A methionine flanked by a cysteine and an arginine sits in a loop of the target, a bacterial DUF1871 domain-containing protein. The starting antibody Fv covers this loop, a neighboring helix and a second loop nearer the N-terminus. All structures here are computed, and every statement about binding rests on a predicted score for the interface, not on measurement.

Target: MANVEAVQAILRRWDPMDLAPGEFAPADEYDSYAPQIVSLVAQGCSVEQIFDHLQRLRSGMVCMRENPKHDKEIAGEIIATLRGDLGMDFNPSVSQ

Starting Fv: VH: EVQLVESGGGLVQPKGSLKLSCAASGFNFSNYVMNWVRQAPGKGLEWVARINHELYSYVTYYADSVKDRFTISRDDSQSMLYLQMNNLKTEDTAMYYCVRPFSGYWGQGTSVTVSS VL: DIQMTQSPASLSASVGETVTITCRASGNVLRFLAWFQQKQGKSPQLLVYNVNKLDDGVPSRFSGSGSGTQYSLKINSLQPEDFGSYYCQHASYTSLTFGGGTKLEIK

The predicted pose of the binder on its target:
């Protein structure tokens, strides 16, 4: 599904375990987390709720350090990608 | 500020039982997996147990040295972590630390002495 | 089941010296290796995570290195506050494993 694949690409860049997927770990290391995130966004979850979800995922992984700034950036990207991909509230006069 | 405060340590006889507690504050406890780590007097650090949070189905893991004797548990509504220790042995004598990921958040520890 | 063999178990050095502590793993730990400092009577404190990344506030005289099964913590120009115990740690999806520790004492 295109939404799942879009989130998978974002999660590979999120890389909370600092594995560089495809180098030190399989390229699909984080891919299984994408379907639930797509579902959460479809249910109307806010950026803050997606951020909270990413923190919960990070704490259960093999991660040496929190990174709330990065997690917030990734949550924002996920929301923007899925709601932009769904055609939600585009404003072509304000390029981002 | 993140705080972890262990309690419930003390002197106990071999084959006895003891329940440790860790009160968490300053963060959303229910979002974090939690660990117990211990340190025998004059010795190194030894991981004891881990409990996941709800997103990971509260799965528990134990060091071989404590498996079947210790039970880790949590109460997310009260922000509490527990370690039930049964059939205690003298080698369980240690300072016990409550540890939040990621490694930088340790309590001050509670001391357990198992001695006749 | 990764085992961590840390050496030396103890080390005496003078202020201003450079020391290296090593940790050997029984298998590849990838990037899941950290170093901790523990002062007498205190809880451990993170120094280095993911092999070579310094935690916030850790002086640049500390450095981590290594790959595969061999890892090192180097402390350049020792300061009085650096004396204490040091531990490497491997983390997996289920557990933590610590090296046996290195007690660093003033000569």
């Amino acid at each position: 599904m295109a939404n799942v694949e879009a989130v998978q690409a974002i999660l590979r860049r999120w890389d909370p375990m600092d594995l560089a997927p495809g180098e030190f770990a399989p390229a699909d290391e984080y891919d299984s987390y994408a379907p639930q995130i797509v579902s959460l966004v479809a249910q109307g979850c806010s950026v803050e709720q997606i951020f909270d979800h990413l923190q919960r995922l990070r704490s259960g992984m093999v991660c040496m350090r929190e990174n709330p700034k990065h997690d917030k950036e990734i949550a924002g990207e996920i929301i923007a990608t899925l709601r932009g991909d769904l055609g939600m509230d585009f404003n072509p006069s304000v390029s981002q | 500020e993140v705080q972890l405060v262990e309690s419930g340590g003390g002197l106990v006889q071999p084959k006895g039982s003891l329940k440790l507690s860790c009160a968490a504050s300053g963060f959303n406890f229910s979002n974090y997996v939690m660990n117990w780590v211990r340190q025998a007097p004059g010795k190194g650090l030894e991981w004891v147990a881990r409990i996941n949070h709800e997103l990971y189905s509260y799965v528990t893991y134990y060091a071989d040295s404590v498996k079947d004797r210790f039970t880790i548990s949590r109460d997310d509504s009260q922000s509490m972590l527990y370690l039930q220790m049964n059939n205690l042995k003298t080698e369980d004598t240690a300072m016990y630390y409550c540890v939040r990921p990621f490694s930088g958040y340790w309590g001050q520890g509670t001391s357990v002495t198992v001695s006749s | 089941d990764i085992q961590m063999t840390q050496s030396p178990a103890s080390l005496s050095a003078s202020v201003g010296e450079t020391v290296t502590i090593t940790c050997r793993a029984s298998g590849n730990v990838l990037r899941f290796l950290a170093w901790f400092q523990q002062k007498q009577g205190k809880s451990p404190q993170l120094l280095v995570y993911n092999v070579n990344k310094l935690d916030d506030g850790v002086p640049s005289r500390f450095s981590g290195s290594g790959s595969g099964t061999q890892y090192s913590l180097k402390i350049n120009s020792l300061q009085p506050e650096d004396f204490g115990s040091y531990y490497c740690q491997h983390a997996s999806y289920t557990s933590l494993t610590f090296g046996g520790g290195t007690k660093l004492e003033i000569k």

Numbering is sequential along each chain. Antibody residues are marked HC (heavy chain) or LC (light chain), and unmarked residues belong to the target. Each mutant is compared with its parent, the best design up to that point.

HC N31F+H53N alters two residues facing the helix. HC Asn31 hydrogen-bonds to Asp52, and both lie against Arg56. The mutant is superior by the score and becomes the parent. HC Phe31 spreads over Asp52, Gln55 and Arg56, while HC Asn53 preserves a hydrogen bond to the Arg56 backbone. The broader packing may outweigh lost salt bridges to Arg56 and Asp18, though the two mutations are not separated.

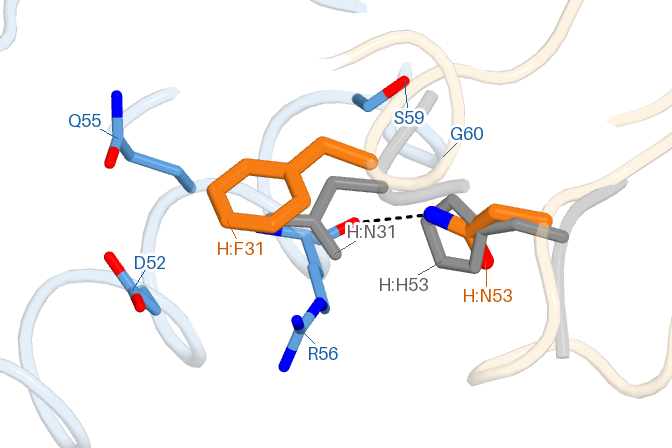
HC N31F+H53N near Asp52, Gln55 and Arg56, with old side chains gray, new ones orange and target residues blue. In every panel, a dashed line is a polar contact in that particular model; some don't hold up in repeat predictions, and the text doesn't count them.

In LC L54D+Y93W, the leucine only grazes Arg65, whereas the tyrosine contacts Met17, Met61 and Val62 and hydrogen-bonds to Glu29. Predicted affinity is essentially unchanged, and the parent is kept. LC Asp54 makes no lasting contact. LC Trp93 gives up the hydrogen bond but reaches Gly60, possibly an even trade.

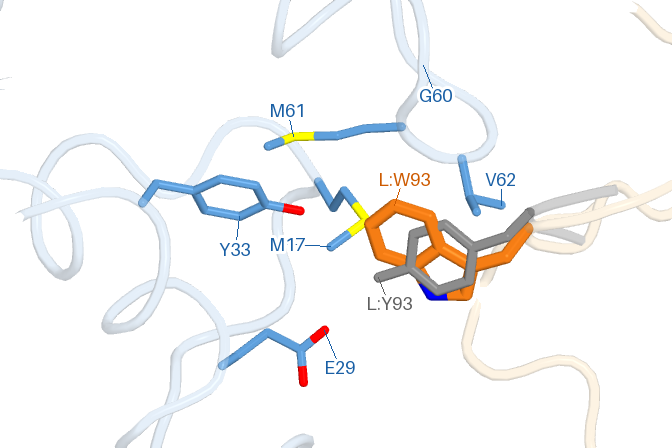
LC Y93W with Met17, Glu29, Gly60, Met61 and Val62.

LC L30I+R31G+Y49E replaces two residues beside Phe24 and a framework tyrosine that lies on Met64 and hydrogen-bonds to Arg65. A much weaker binder is expected. LC Glu49 forms a salt bridge with Arg65, but LC Asp56 loses its own, and LC Gly31 no longer touches the target. The new charge pair probably cannot repay these losses.

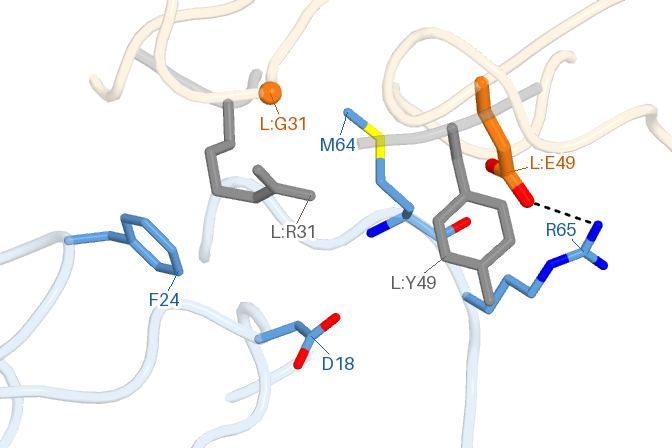
LC Y49E and R31G with Asp18, Phe24, Met64 and Arg65.

LC F32N+L54Q exchanges a ring resting on Met17, Leu19 and Val62, along with the leucine at the edge of Arg65. Predicted affinity falls. LC Asn32 hydrogen-bonds to the Val62 backbone but leaves Met17 and Leu19, perhaps because it is too short. LC Gln54 has no stable contact.

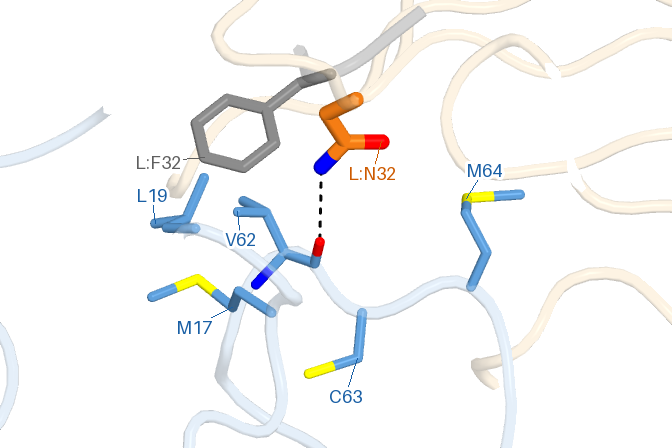
LC F32N with Met17, Leu19 and Val62.

HC F31I+N53K with LC S92F changes the ring over Asp52, Gln55 and Arg56, the asparagine bonded to Arg56, and a serine bordering Val62. This mutant is far inferior by the score. No reliable binding mode emerges, so the cause is uncertain, although a lysine beside Arg56 could be repelled.

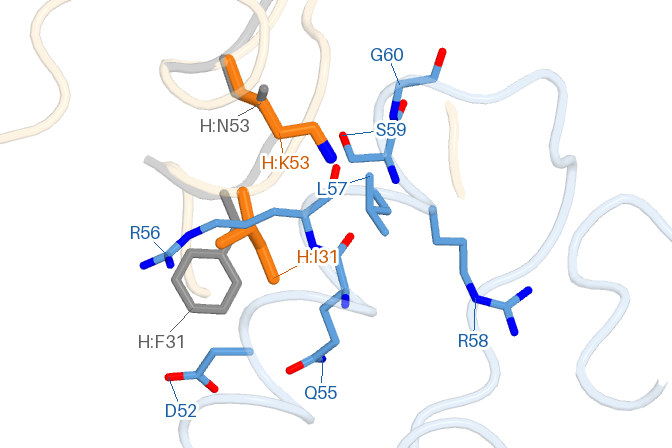
HC F31I+N53K overlaid on the parent's pose, near Asp52, Gln55 and Arg56.

HC Y56F+F102S with LC F32Q alters three aromatics. HC Tyr56 hydrogen-bonds to the Leu57 backbone, HC Phe102 contacts Arg58, Ser59 and Cys63 through Glu66, and LC Phe32 covers Met17, Leu19 and Val62. The mutant is expected to be a stronger binder and is carried forward. HC Phe56 packs against Tyr33, Leu57 and Gly60. HC Ser102 and Ser103 bond to the Glu66 backbone. LC Gln32 bonds to the Met17 backbone while touching Val62 and Met64, and LC Arg31 again engages Asp18. A closer fit to both loops is plausible, but no single mutation can be credited.

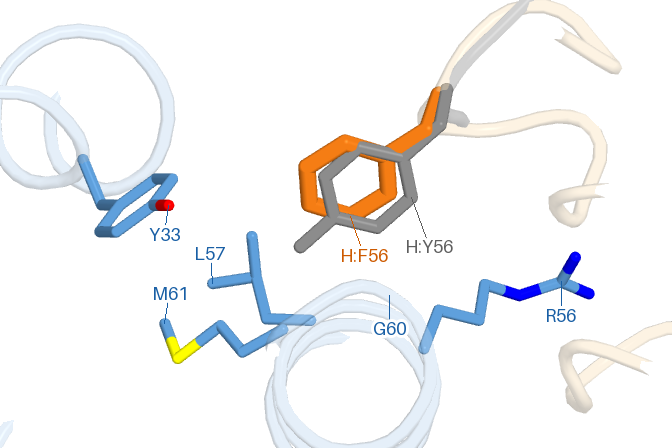
HC Y56F with Tyr33, Leu57 and Gly60.

HC F31E+S103R replaces the ring on the helix and a serine bonded to the backbones of Met64 and Glu66. Predicted affinity drops sharply, and the model cannot place the antibody with confidence. Glutamate near Asp52 or a bulky arginine against the loop could be responsible.

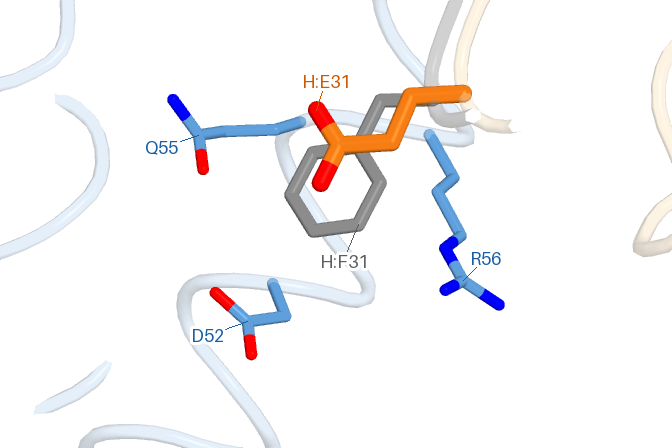
HC F31E with Asp52, Gln55 and Arg56.

HC F31D+F56E with LC D55Y substitutes both rings on the helix and an aspartate paired with Arg65. The result is far inferior by the score, again without a dependable pose. Removing two packing surfaces and a salt bridge together is likely too costly.

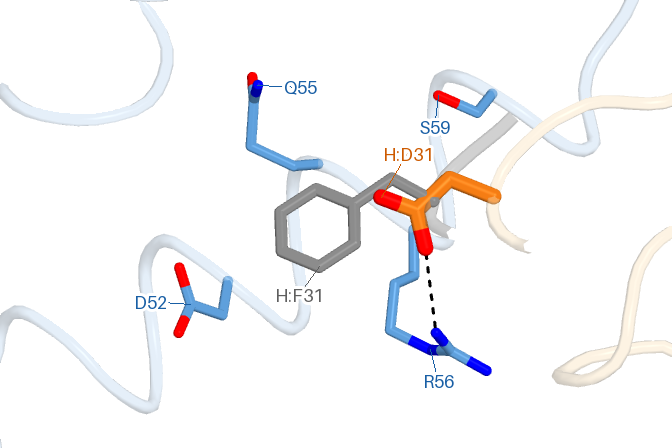
HC F31D with Asp52, Gln55, Arg56 and Ser59.

In LC L30G+L33P+Y49R, the leucines touch Leu19 and, faintly, Met64, while the tyrosine meets Met64 and Arg65. A weaker binder is predicted. LC Gly30 leaves Leu19, LC Pro33 has no steady partner, and LC Arg49 puts a positive charge beside Arg65. Repulsion and lost packing may both contribute.

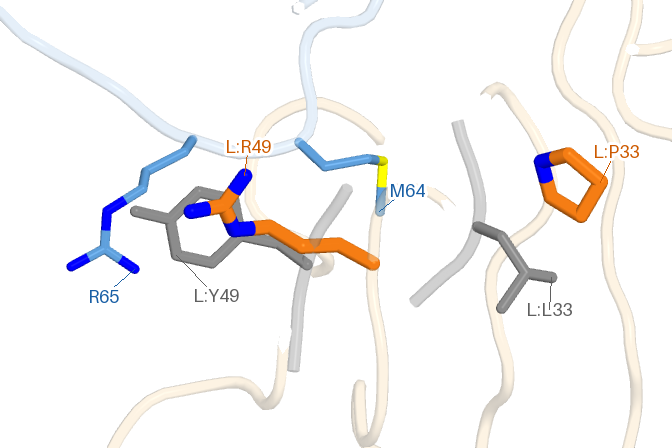
LC Y49R and L33P with Met64 and Arg65.

HC S30R+F31D with LC D56E changes a serine skimming Arg56, the adjacent ring, and another aspartate paired with Arg65. Predicted affinity is much lower. HC Asp31 gains a salt bridge to Arg56 but leaves Asp52 and Gln55, HC Arg30 brings like charge near Arg56, and LC Glu56 scarcely meets Arg65. These costs appear to overwhelm the new pairing.

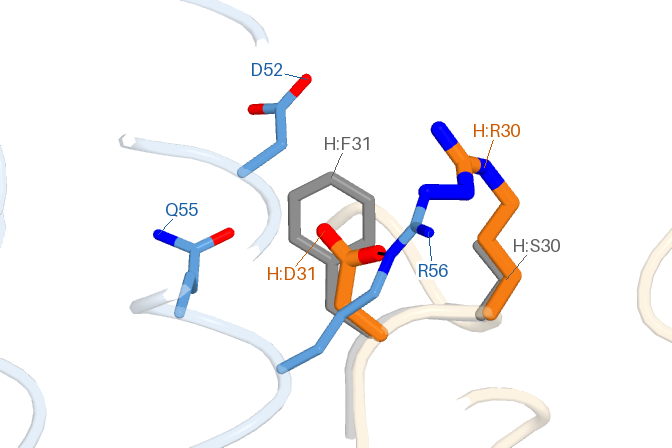
HC F31D and S30R with Asp52, Gln55 and Arg56.

HC F56Y with LC K53D restores a hydroxyl to the ring on Tyr33, Leu57 and Gly60, and reverses a charge paired with Asp18. By the score, the mutant is inferior. HC Tyr56 regains its bond to Leu57 but loses Tyr33, and packing on Met64 thins. LC Asp53 probably repels Asp18, so the hydroxyl's own effect remains unclear.

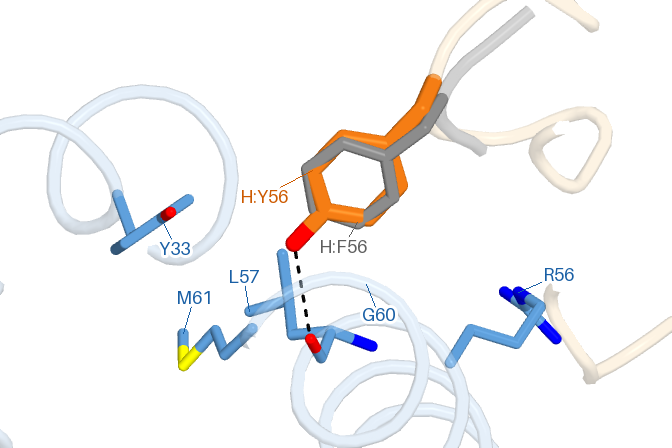
HC F56Y with Tyr33, Leu57 and Gly60.

HC F31Y with LC Q32F modifies the ring over Asp52, Gln55 and Arg56 and the glutamine spanning Met17, Val62 and Met64. The score is about level, so the parent stands. HC Tyr31 hydrogen-bonds to Asp52 and still covers Gln55 and Arg56. LC Phe32 trades Met64 and the backbone bond for Leu19. Both substitutions seem tolerated, unless their effects cancel.

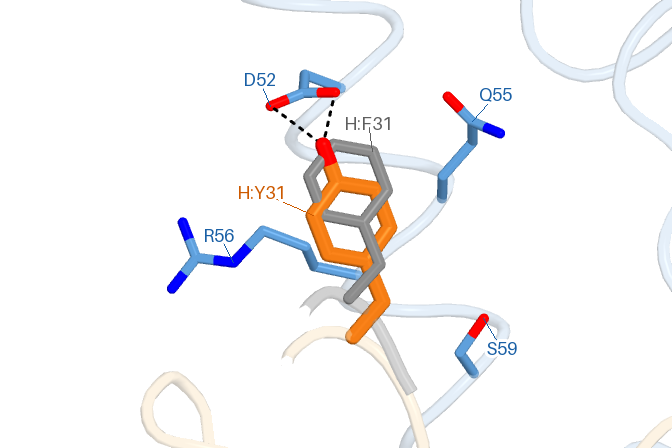
HC F31Y with Asp52, Gln55 and Arg56.

HC F31N+S103G returns the original asparagine in place of that ring and trims the serine bonded to Met64 and Glu66. The mutant is expected to bind more weakly. HC Asn31 hydrogen-bonds to Asp52 and Gln55, and HC Gly103 keeps only the Met64 bond. Polar contacts may be a poor substitute for a ring here, though the glycine could share the blame.

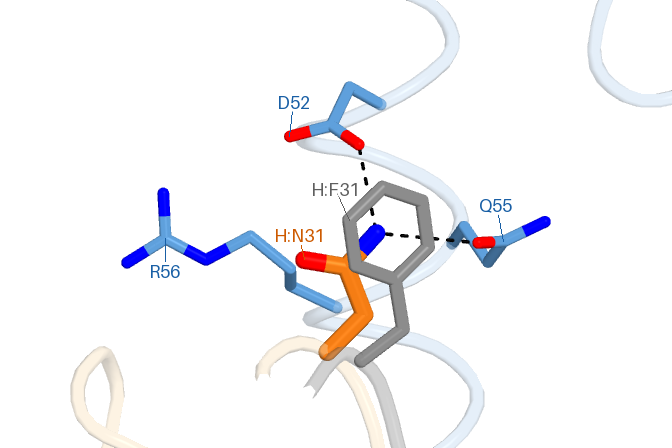
HC F31N with Asp52, Gln55 and Arg56.

HC F56L+S103L with LC D55T replaces the ring against Tyr33, the same serine, and an aspartate that binds Arg65. Predicted affinity is far lower, and no trustworthy pose is found. Reduced packing, crowding at the loop and a missing salt bridge are all possible causes.

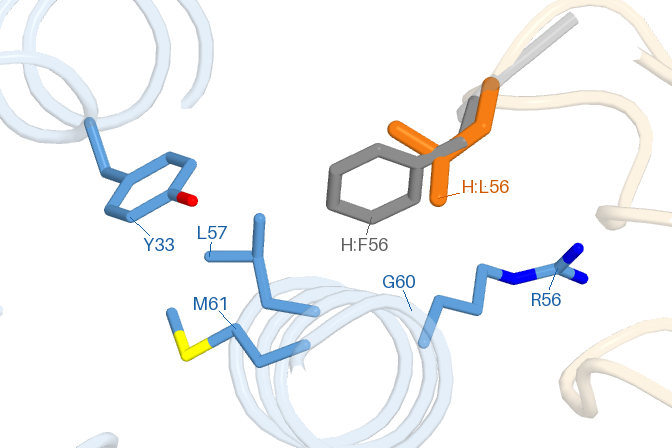
HC F56L overlaid on the parent's pose, near Tyr33, Leu57 and Gly60.

HC F31Y+L55G combines the tyrosine over Asp52 with removal of a leucine lying across the target's His53, Arg56 and Leu57. A much weaker binder is expected. HC Tyr31 retains its helix contacts, but HC Gly55 makes none and HC Phe56 loses Tyr33. Because the tyrosine was tolerated earlier, the missing leucine is the likelier cause.

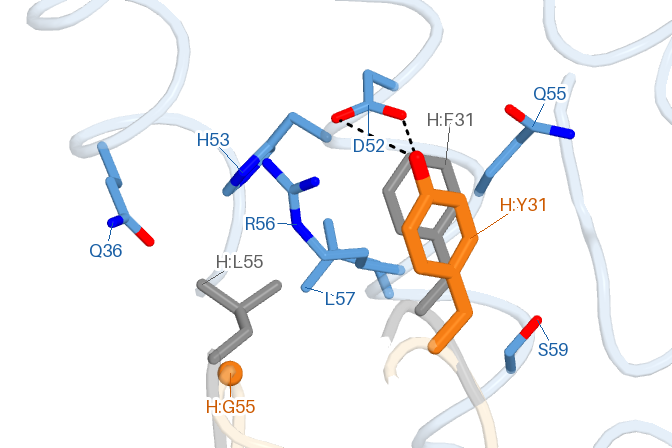
HC F31Y+L55G with Asp52, His53, Arg56 and Leu57 of the target.

LC R31M+Q32W changes an arginine that pairs with Asp18 and touches Phe24, and the glutamine bonded to Met17. The mutant is inferior by the score. LC Met31 only brushes Asp18, and LC Trp32 covers Met17, Leu19 and Val62 without the backbone bond. Phenylalanine made similar contacts in a neutral mutant, which points toward the lost arginine, although tryptophan's bulk may matter.

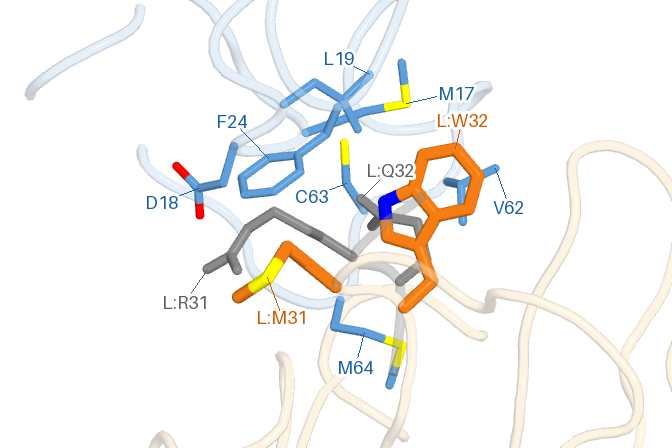
LC Q32W and R31M with Met17, Asp18, Leu19 and Phe24.

HC G104D with LC L30R replaces a glycine at the margin of Met64 and a leucine on Leu19. Predicted affinity is higher, and this mutant becomes the parent. LC Arg30 keeps the Leu19 contact and adds a salt bridge to Glu29, plausibly offsetting the loss of the HC Ser103 hydrogen bonds. HC Asp104 has no steady contact, but an indirect contribution is possible.

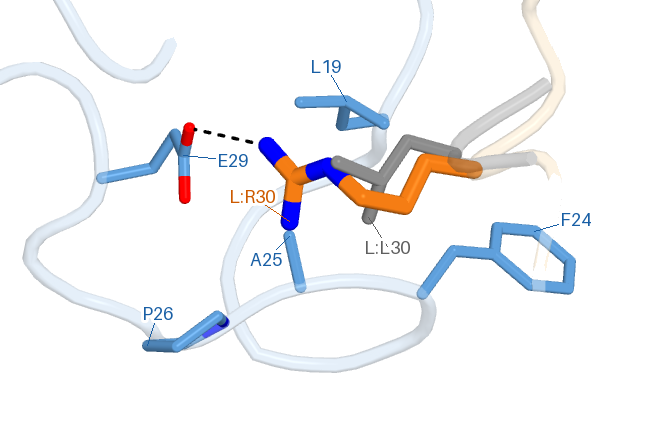
LC L30R with Leu19, Phe24 and Glu29.

HC N53W with LC Y93F changes the asparagine bonded to the Arg56 backbone and a tyrosine now only skirting Gly60 and Val62. The mutant is far inferior by the score and cannot be docked reliably. Since LC position 93 accepted another ring earlier, tryptophan crowding the helix is the likelier explanation.

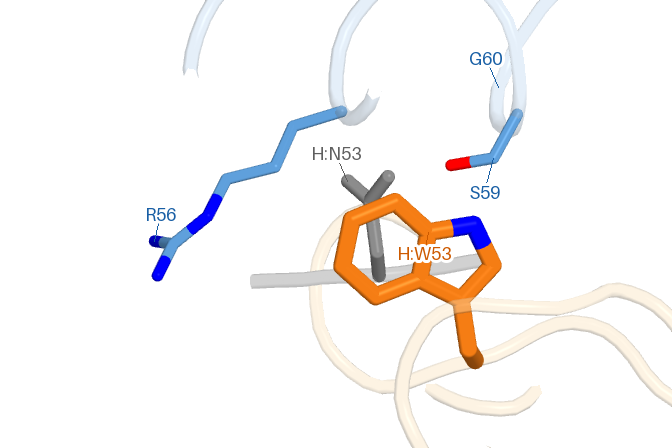
HC N53W with Arg56, Ser59 and Gly60.

The best design overall carries HC N31F+H53N+Y56F+F102S+G104D and LC L30R+F32Q. Its interface is modelled with confidence, and it is expected to be a much stronger binder than the starting Fv.

Final Fv: VH: EVQLVESGGGLVQPKGSLKLSCAASGFNFSFYVMNWVRQAPGKGLEWVARINNELFSYVTYYADSVKDRFTISRDDSQSMLYLQMNNLKTEDTAMYYCVRPSSDYWGQGTSVTVSS VL: DIQMTQSPASLSASVGETVTITCRASGNVRRQLAWFQQKQGKSPQLLVYNVNKLDDGVPSRFSGSGSGTQYSLKINSLQPEDFGSYYCQHASYTSLTFGGGTKLEIK

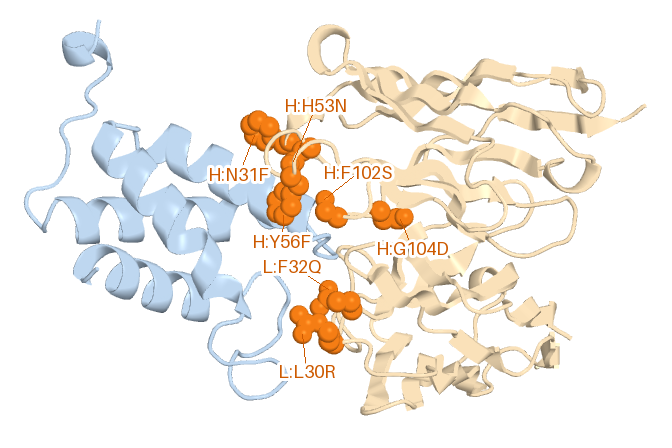
The whole final complex, with the target pale blue, the antibody pale orange and side chains that differ from the start as orange spheres.

Along the target's helix, the predictions favor broad packing: phenylalanine or tyrosine at HC 31 over Asp52, Gln55 and Arg56, leucine at HC 55, and phenylalanine at HC 56 against Tyr33 and Leu57. A compact hydrogen-bonding residue at HC 53 suits the Arg56 backbone. In the loops, they favor glutamine or phenylalanine at LC 32 against Met17, and tyrosine at LC 49 over Met64 and Arg65. Complementary charges complete the interface, with LC Arg30 at Glu29, LC Arg31 and Lys53 at Asp18, LC Asp55 and Asp56 at Arg65, and HC Arg100 at Glu66.

The predictions disfavor acids at HC 31, long or bulky residues at HC 53 and 103, glycine in place of a packing side chain, and like charges beside Asp18, Arg56 or Arg65, although each was tested only alongside other mutations. New salt bridges fare best where the existing packing is preserved.